# Side-chain replacements in an antibody Fv against a Hungatella LexA-domain protein

The target is the LexA repressor DNA-binding domain-containing protein from Hungatella.

Target sequence: MKERHKQIRDYIVQYTIAHGWPPSVREIGEGVGLESTSSVHLHLKQMADAGIIKMVPGQPRCITVPELVIEWKGDQENV

Starting Fv, with each chain numbered sequentially: VH: EVTLKESGPALVKPTQTLTLTCTFSGFSLSNRARQLGWIRQPPGKALEWLANILWNDNKYYNPSLKNRLTISKDTSKNQVVLTMTNMDPVDTATYYCARVLNKTYDVWGQGTMVTVSS VL: DIQMTQSPSSLSASVGDRVTITCLASEDIIVLLAWYQQKPGKAPKLLIYAANKRHSGVPSRFSGSGSGTDYTLTISSLQPEDFATYYCQQFYSKPPTFGGGTKVEIK

Modelled complex:
Amino acid sequence: MKERHKQIRDYIVQYTIAHGWPPSVREIGEGVGLESTSSVHLHLKQMADAGIIKMVPGQPRCITVPELVIEWKGDQENV
Amino acid sequence: EVTLKESGPALVKPTQTLTLTCTFSGFSLSNRARQLGWIRQPPGKALEWLANILWNDNKYYNPSLKNRLTISKDTSKNQVVLTMTNMDPVDTATYYCARVLNKTYDVWGQGTMVTVSS
Amino acid sequence: DIQMTQSPSSLSASVGDRVTITCLASEDIIVLLAWYQQKPGKAPKLLIYAANKRHSGVPSRFSGSGSGTDYTLTISSLQPEDFATYYCQQFYSKPPTFGGGTKVEIK
Repeated sequence: MKERHKQIRDYIVQYTIAHGWPPSVREIGEGVGLESTSSVHLHLKQMADAGIIKMVPGQPRCITVPELVIEWKGDQENV
Repeated sequence: EVTLKESGPALVKPTQTLTLTCTFSGFSLSNRARQLGWIRQPPGKALEWLANILWNDNKYYNPSLKNRLTISKDTSKNQVVLTMTNMDPVDTATYYCARVLNKTYDVWGQGTMVTVSS
Repeated sequence: DIQMTQSPSSLSASVGDRVTITCLASEDIIVLLAWYQQKPGKAPKLLIYAANKRHSGVPSRFSGSGSGTDYTLTISSLQPEDFATYYCQQFYSKPPTFGGGTKVEIK
């Protein structure tokens, strides 16, 4: 896993746990020190293509880490 | 203010069944994503997780305790009950209940010491 | 089950020292790690959650760091009230598991 993608994943997990909802793209950029929104979107697309995150294009706060979401869905949905 | 308090016998004989009750206030276990768990600590030793119960009544147990554990809740009484069968002197420990919030045990009871001896 | 290995198991330090405790998970726990402080005869208290978030009321001298399998609790300037046993715990995978503890003693 690319080091920048690991930083972004960890930030999303930490933010979601602390707030109860995922961060926005802008908040991710600020949290990991990326200067441009274009760079953030590129990393997020690469991460989504690799299955590291899930996101709904154009919807704010819909960037999630699958391992976190699966664990909270309840026991009937074992993976 | 969230509080938890463990209650049960201080002394149990070997082979008997231990029943512990956690009475809590300041939150509801019927709220989504809420859990309550039991953790024990033998004197001078590390913490050992025993069981969790979720708002939706799903339950998780320490696999090394070989089905000796049963956890249940009564949300109308704000209580969670742990039962542990076939007690042995090695089960002597302080037993804690604790609330799960934000993927951690954020509030703990004071603990209750349970001694298993003849 | 995910094993949590703490090191050291004990250490001696003086007031004002910087103390570092490590916790190694047997697999990636994606920063879903907590640190607890426990004094003799008392229940554990939460210090750090999500690897680096201080719980409410925890002094700023306590900090957590790490990612993947390797995590660290740091006390930047040890105070008399910090002599205790510290536990890490993962909440990534069922069952949740604790480290063996690190006892911090006065030198």

Nothing here is measured: structures and binding outcomes alike are computational predictions.

## Heavy Lys59Tyr, light Val31Tyr and Ser93Asn

Tyrosine in place of heavy Lys59, tyrosine in place of light Val31 and asparagine in place of light Ser93 sharply lower predicted affinity relative to the start. Of the three original residues, only Val31 makes steady contact, against target Asp10, Val13 and Gln14. A tyrosine may be too bulky so close to that helix, but there is no reliable pose to check. The start remains the working design.

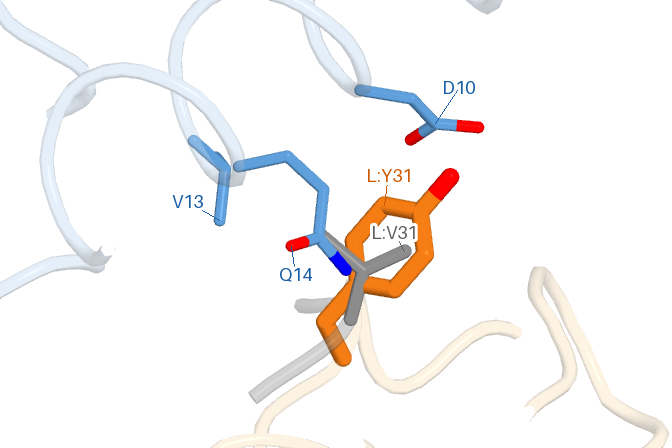
Tyrosine (orange) in place of light Val31 (gray), with target Asp10, Val13 and Gln14 (blue). Here and below, any dashes link polar atoms that lie close in one sampled model; the discussion ignores those that don't recur across predictions.

## Light Lys53Leu

With leucine in place of light Lys53, the Fv is predicted to grip the target far better. The lysine lies against target Gln14, whereas the leucine covers Ile17 and Ala18, a nonpolar patch that probably suits it well. The pose also shifts: light Phe91 gains target Trp72, while light Leu32, Tyr49 and Ala50 give up some helix packing. This becomes the working design.

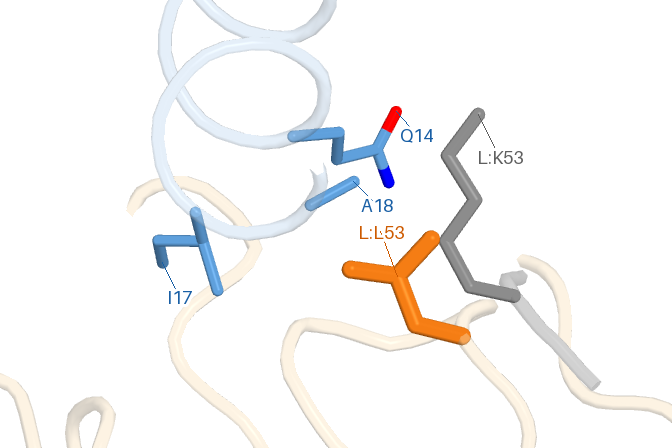
Leucine in place of light Lys53, with target Gln14, Ile17 and Ala18.

## Heavy Ser30Thr and Lys103Leu

The predicted effect of threonine in place of heavy Ser30 and leucine in place of heavy Lys103 is detrimental. Position 30 has no steady contact either way. Lys103 hydrogen-bonds to the backbone of target Ile70 and Glu71, while leucine, whose side chain has no donor, just rests on Ile70. Light Leu53 also loses target Ile17. These losses apparently outweigh new hydrogen bonds from light Ser67 and Tyr92 to target Asp10 and Glu67.

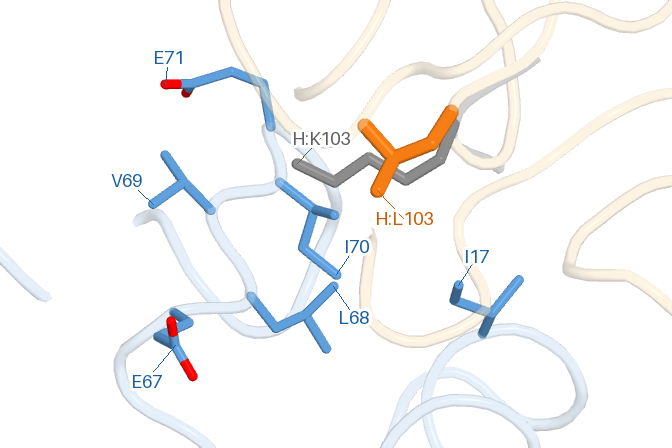
Leucine in place of heavy Lys103, with target Ile17 and Glu67 through Glu71.

## Heavy Arg32Gln, light Phe91Ile

A design with glutamine in place of heavy Arg32 and isoleucine in place of light Phe91 is expected to fall behind the working design. Heavy position 32 makes no lasting contact. Phe91 packs against target Trp72, which isoleucine only grazes, so lost aromatic packing is a plausible cost. Light Leu53 again loses target Ile17, although heavy Tyr60 gains packing against target Glu71 and Asp75.

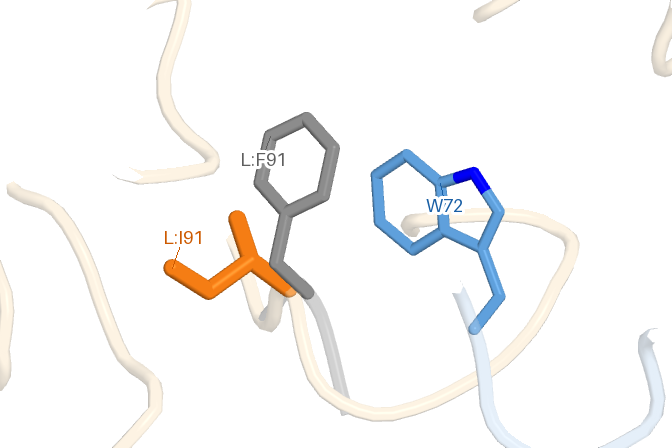
Isoleucine in place of light Phe91, with target Trp72.

## Heavy Tyr60Arg, light Tyr92Lys

Against the working design, arginine in place of heavy Tyr60 and lysine in place of light Tyr92 raise computed affinity. Arg60 keeps the contact with target Trp72, adds Glu77, and turns a hydrogen bond to Asp75 into a salt bridge. Light Tyr92 lies against target Glu67 and Lys73, with a backbone hydrogen bond to the latter; the lysine only brushes Glu67. Added positive charge may suit this acidic stretch, though neither replacement can be credited alone. Both carry forward.

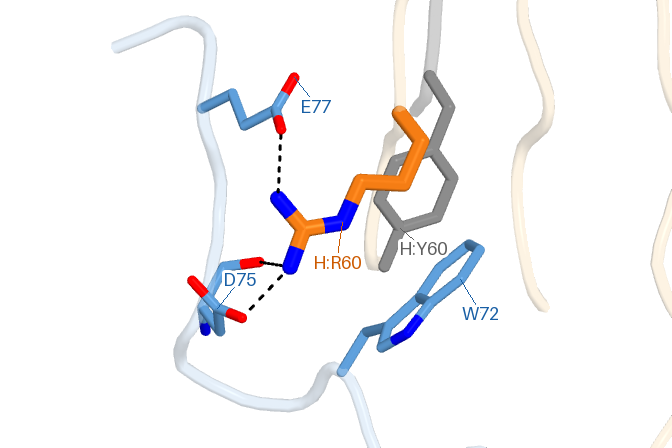
Arginine in place of heavy Tyr60, with target Trp72, Asp75 and Glu77.

## Heavy Arg60Tyr and Val100Ile, light Lys94Tyr

With tyrosine in place of heavy Arg60, isoleucine in place of heavy Val100 and tyrosine in place of light Lys94, the modelled grip is about the same. The pose shifts, Arg60's contacts go, and so does the packing of Lys94 against target Trp72. None of the new residues engages the target steadily, so the contacts do not explain the tie. The working design stands.

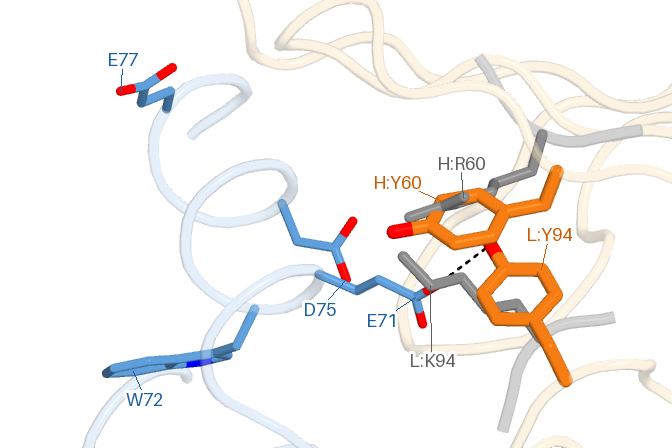
Tyrosines in place of heavy Arg60 and light Lys94, with target Glu71, Trp72, Asp75 and Glu77.

## Heavy Lys103Val, light Val31Met

The expected effect of valine in place of heavy Lys103 and methionine in place of light Val31 is unfavorable. Position 103 trades its hydrogen bond, now to the backbone of target Glu67, for packing against Ile17 and Trp72. Met31 keeps target Asp10 and Gln14 but loses Val13. The pose moves, and heavy Arg60 and light Lys94 come off target Trp72. Either replacement could be responsible, and neither is kept.

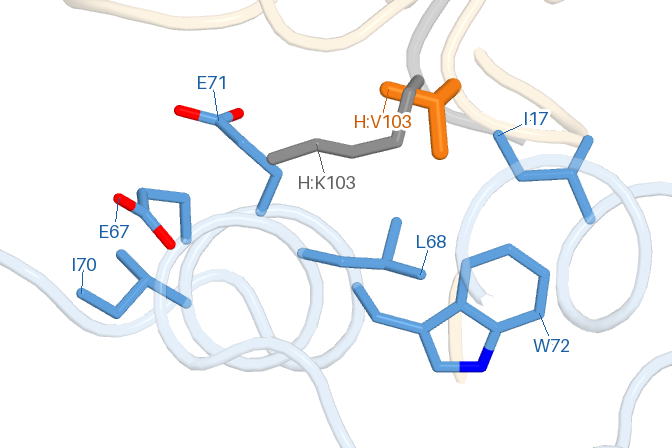
Valine in place of heavy Lys103, with target residues including Ile17, Glu67 and Trp72.

## Heavy Arg60Tyr, light Ile30Val and Pro95Glu

Tyrosine in place of heavy Arg60, valine in place of light Ile30 and glutamate in place of light Pro95 are together predicted to come out ahead of the working design. Val30 touches target Arg9 and Glu67 just as isoleucine does, and neither Tyr60 nor Glu95 holds a steady contact. The pose shifts, shedding Arg60's contacts and that of light Lys94 with target Trp72. The contacts offer no clear reason for the gain, but all three replacements carry forward.

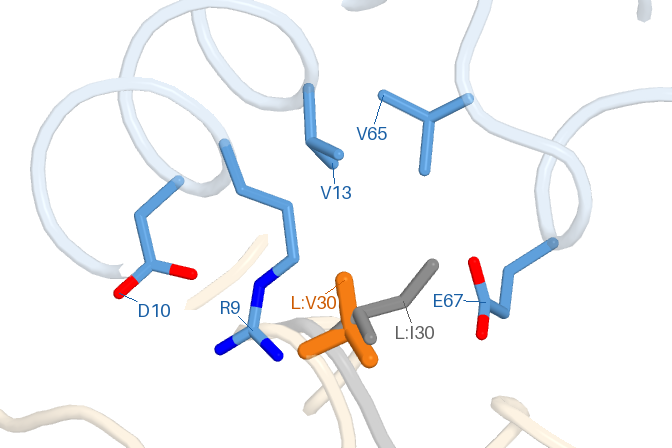
Valine in place of light Ile30, with target Arg9, Asp10, Val13, Val65 and Glu67.

## Heavy Ala33Val, light Tyr49Asn and Ala50Leu

Relative to the working design, valine in place of heavy Ala33, asparagine in place of light Tyr49 and leucine in place of light Ala50 greatly lower predicted affinity. Ala33 sits against target Ile70, Tyr49 and Ala50 both cover target Ile17, and the Ala50 backbone hydrogen-bonds to target Gln14. Enlarging two alanines while removing a ring could spoil that fit, though the variant gives no dependable pose.

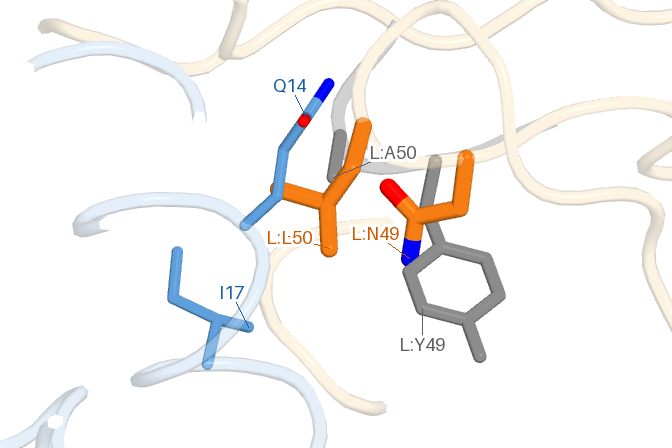
Leucine in place of light Ala50 and asparagine in place of light Tyr49, with target Gln14 and Ile17.

## Heavy Asn102Leu, light Leu32Ile

With leucine in place of heavy Asn102 and isoleucine in place of light Leu32, the Fv is predicted to hold the target far less well. Position 102 still meets target Ile17, and position 32 still meets target Val13. Heavy Lys103 and light Ala50 even gain packing, against target Leu68 and Gln14 respectively. The contacts leave this large drop unexplained.

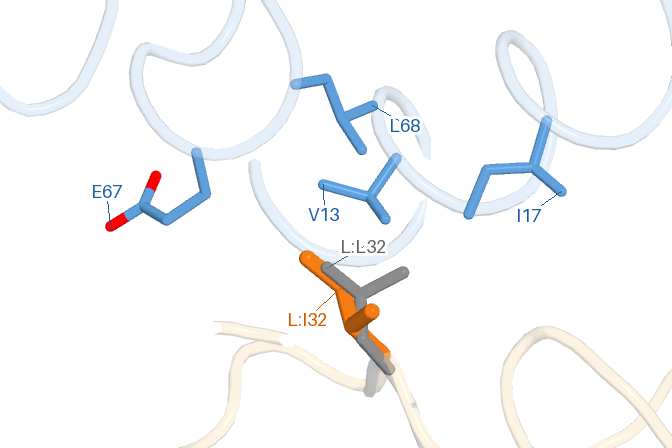
Isoleucine in place of light Leu32, with target Val13, Ile17, Glu67 and Leu68.

## Light Asn52Thr

Little effect on affinity is expected from threonine in place of light Asn52. Both residues hydrogen-bond to target Gln14, which suggests that either small polar side chain can do the job. The working design keeps asparagine.

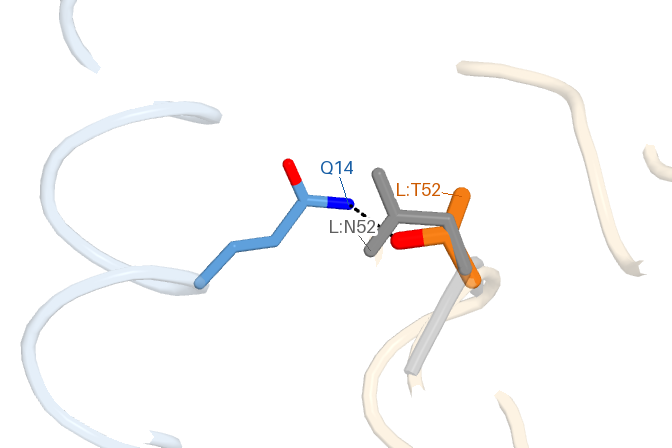
Threonine in place of light Asn52, with target Gln14.

## Heavy Ala33Leu, light Leu32Asp and Ala51Val

A design with leucine in place of heavy Ala33, aspartate in place of light Leu32 and valine in place of light Ala51 is expected to land far behind the working design. It cannot be placed on the target with confidence. Aspartate would put a charge where Leu32 meets nonpolar target Val13, and the larger residue at heavy 33 might crowd target Ile70. Ala51 only skims target Gln14.

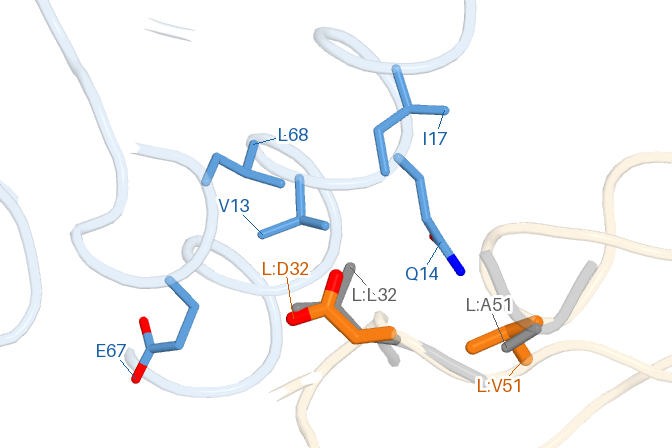
Aspartate in place of light Leu32 and valine in place of light Ala51, laid onto the working design's pose, with target Val13, Gln14, Ile17, Glu67 and Leu68.

## Light Asp28Gly

Compared with the working design, glycine in place of light Asp28 lowers computed affinity steeply. The aspartate forms a salt bridge with target Arg9, and glycine makes no steady contact. This single replacement ties the loss to position 28, most likely through the missing charge pair, although glycine may also loosen the loop.

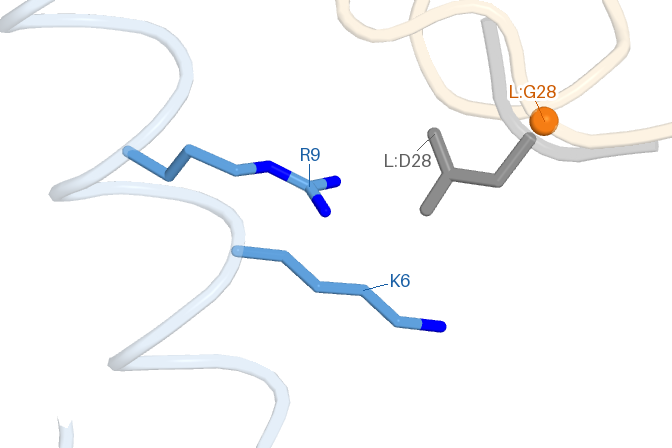
Glycine in place of light Asp28, with target Lys6 and Arg9.

## Light Val30Arg, Ala50Leu and Asn52Gly

With arginine in place of light Val30, leucine in place of light Ala50 and glycine in place of light Asn52, the predicted grip is much weaker. No trustworthy pose emerges, so we can only reason from the old contacts. Val30 touches target Arg9 and Glu67, and Arg9 could repel an incoming arginine. Leucine may crowd target Ile17, and glycine probably forfeits Asn52's hydrogen bond to target Gln14.

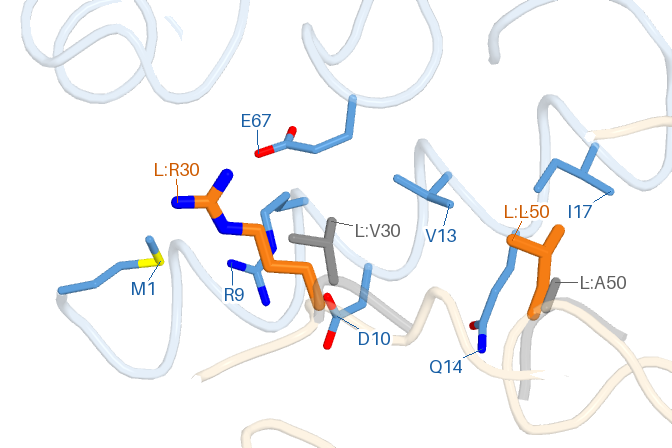
Arginine in place of light Val30 and leucine in place of light Ala50, laid onto the working design's pose, with target residues including Arg9, Gln14, Ile17 and Glu67.

## Heavy Asn56Ser, light Asp28Glu and Leu53Tyr

The computed effect of serine in place of heavy Asn56, glutamate in place of light Asp28 and tyrosine in place of light Leu53 is strongly detrimental. Position 56 swaps a hydrogen bond to the target Glu71 backbone for packing against Trp72. Glu28 bridges to target Lys6 as well as Arg9, but approaches the like charge of Asp10. Tyr53 keeps target Ala18 and exchanges Ile17 for Gln14. Any of these might outweigh the added salt bridge.

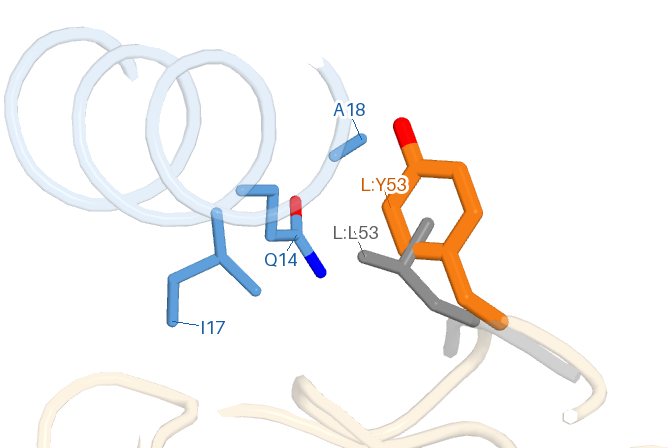
Tyrosine in place of light Leu53, with target Gln14, Ile17 and Ala18.

## Light Val31Lys and Leu53Gln

Lysine in place of light Val31 and glutamine in place of light Leu53 are predicted to leave the Fv far behind the working design. Val31 packs against target Asp10, Val13 and Gln14, and Leu53 against target Ile17 and Ala18. Longer polar side chains presumably serve the nonpolar parts of that helix poorly, but there is no reliable pose to confirm it.

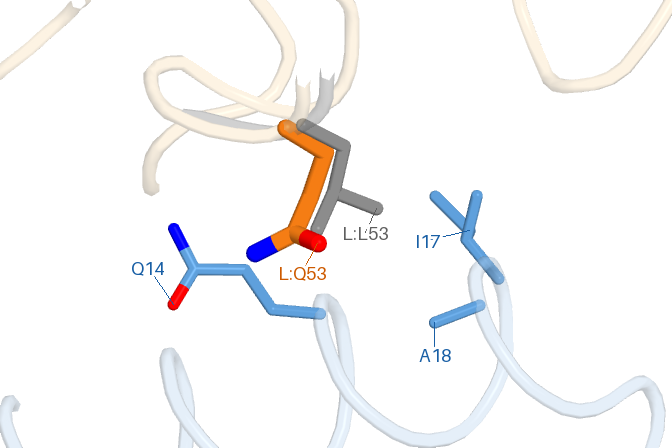
Glutamine in place of light Leu53, laid onto the working design's pose, with target Gln14, Ile17 and Ala18.

## Light Ile30Val, Lys53Leu, Tyr92Lys and Pro95Glu together

The best design overall carries these four light-chain replacements, with the heavy chain back at its starting sequence. It is predicted to bind far better than the start, with a confidently modelled interface.

Final sequence: VH: EVTLKESGPALVKPTQTLTLTCTFSGFSLSNRARQLGWIRQPPGKALEWLANILWNDNKYYNPSLKNRLTISKDTSKNQVVLTMTNMDPVDTATYYCARVLNKTYDVWGQGTMVTVSS VL: DIQMTQSPSSLSASVGDRVTITCLASEDIVVLLAWYQQKPGKAPKLLIYAANLRHSGVPSRFSGSGSGTDYTLTISSLQPEDFATYYCQQFKSKEPTFGGGTKVEIK

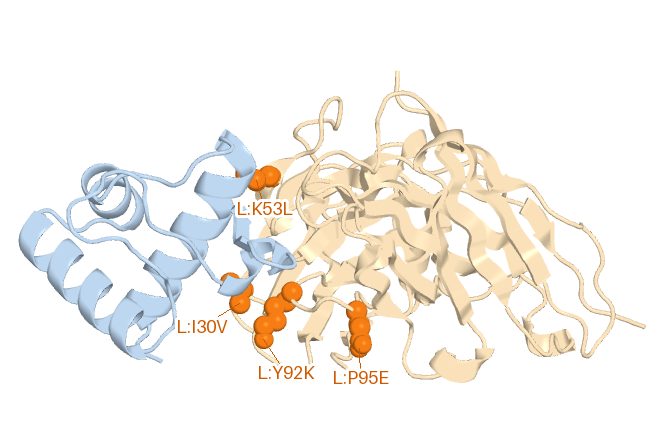
The final complex, with the target pale blue, the Fv pale orange and side chains that differ from the start as orange spheres.

The predictions favor a light chain that fits closely along the target helix from Arg9 to Ala18. The clearest preferences, each isolated by a single replacement, are aspartate at light 28 for target Arg9 and leucine at light 53 for target Ile17 and Ala18. Between them, the favored design uses aliphatic light Val30, Val31, Leu32 and Ala50 and the ring of light Tyr49, while either asparagine or threonine at light 52 can hydrogen-bond to target Gln14.

Heavy Asn102 adds to the cover on target Ile17. Light Lys92, heavy Ala33 and heavy Asn56 reach target Glu67, Ile70 and the Glu71 backbone, respectively. Heavy Lys103 and light Phe91 also look worth keeping.

The evidence on what to avoid comes mostly from combined replacements, so it is less certain. The predictions disfavor extra bulk at light 31, light 50 and heavy 33, charges at light 30 through 32, and polar side chains at light 53.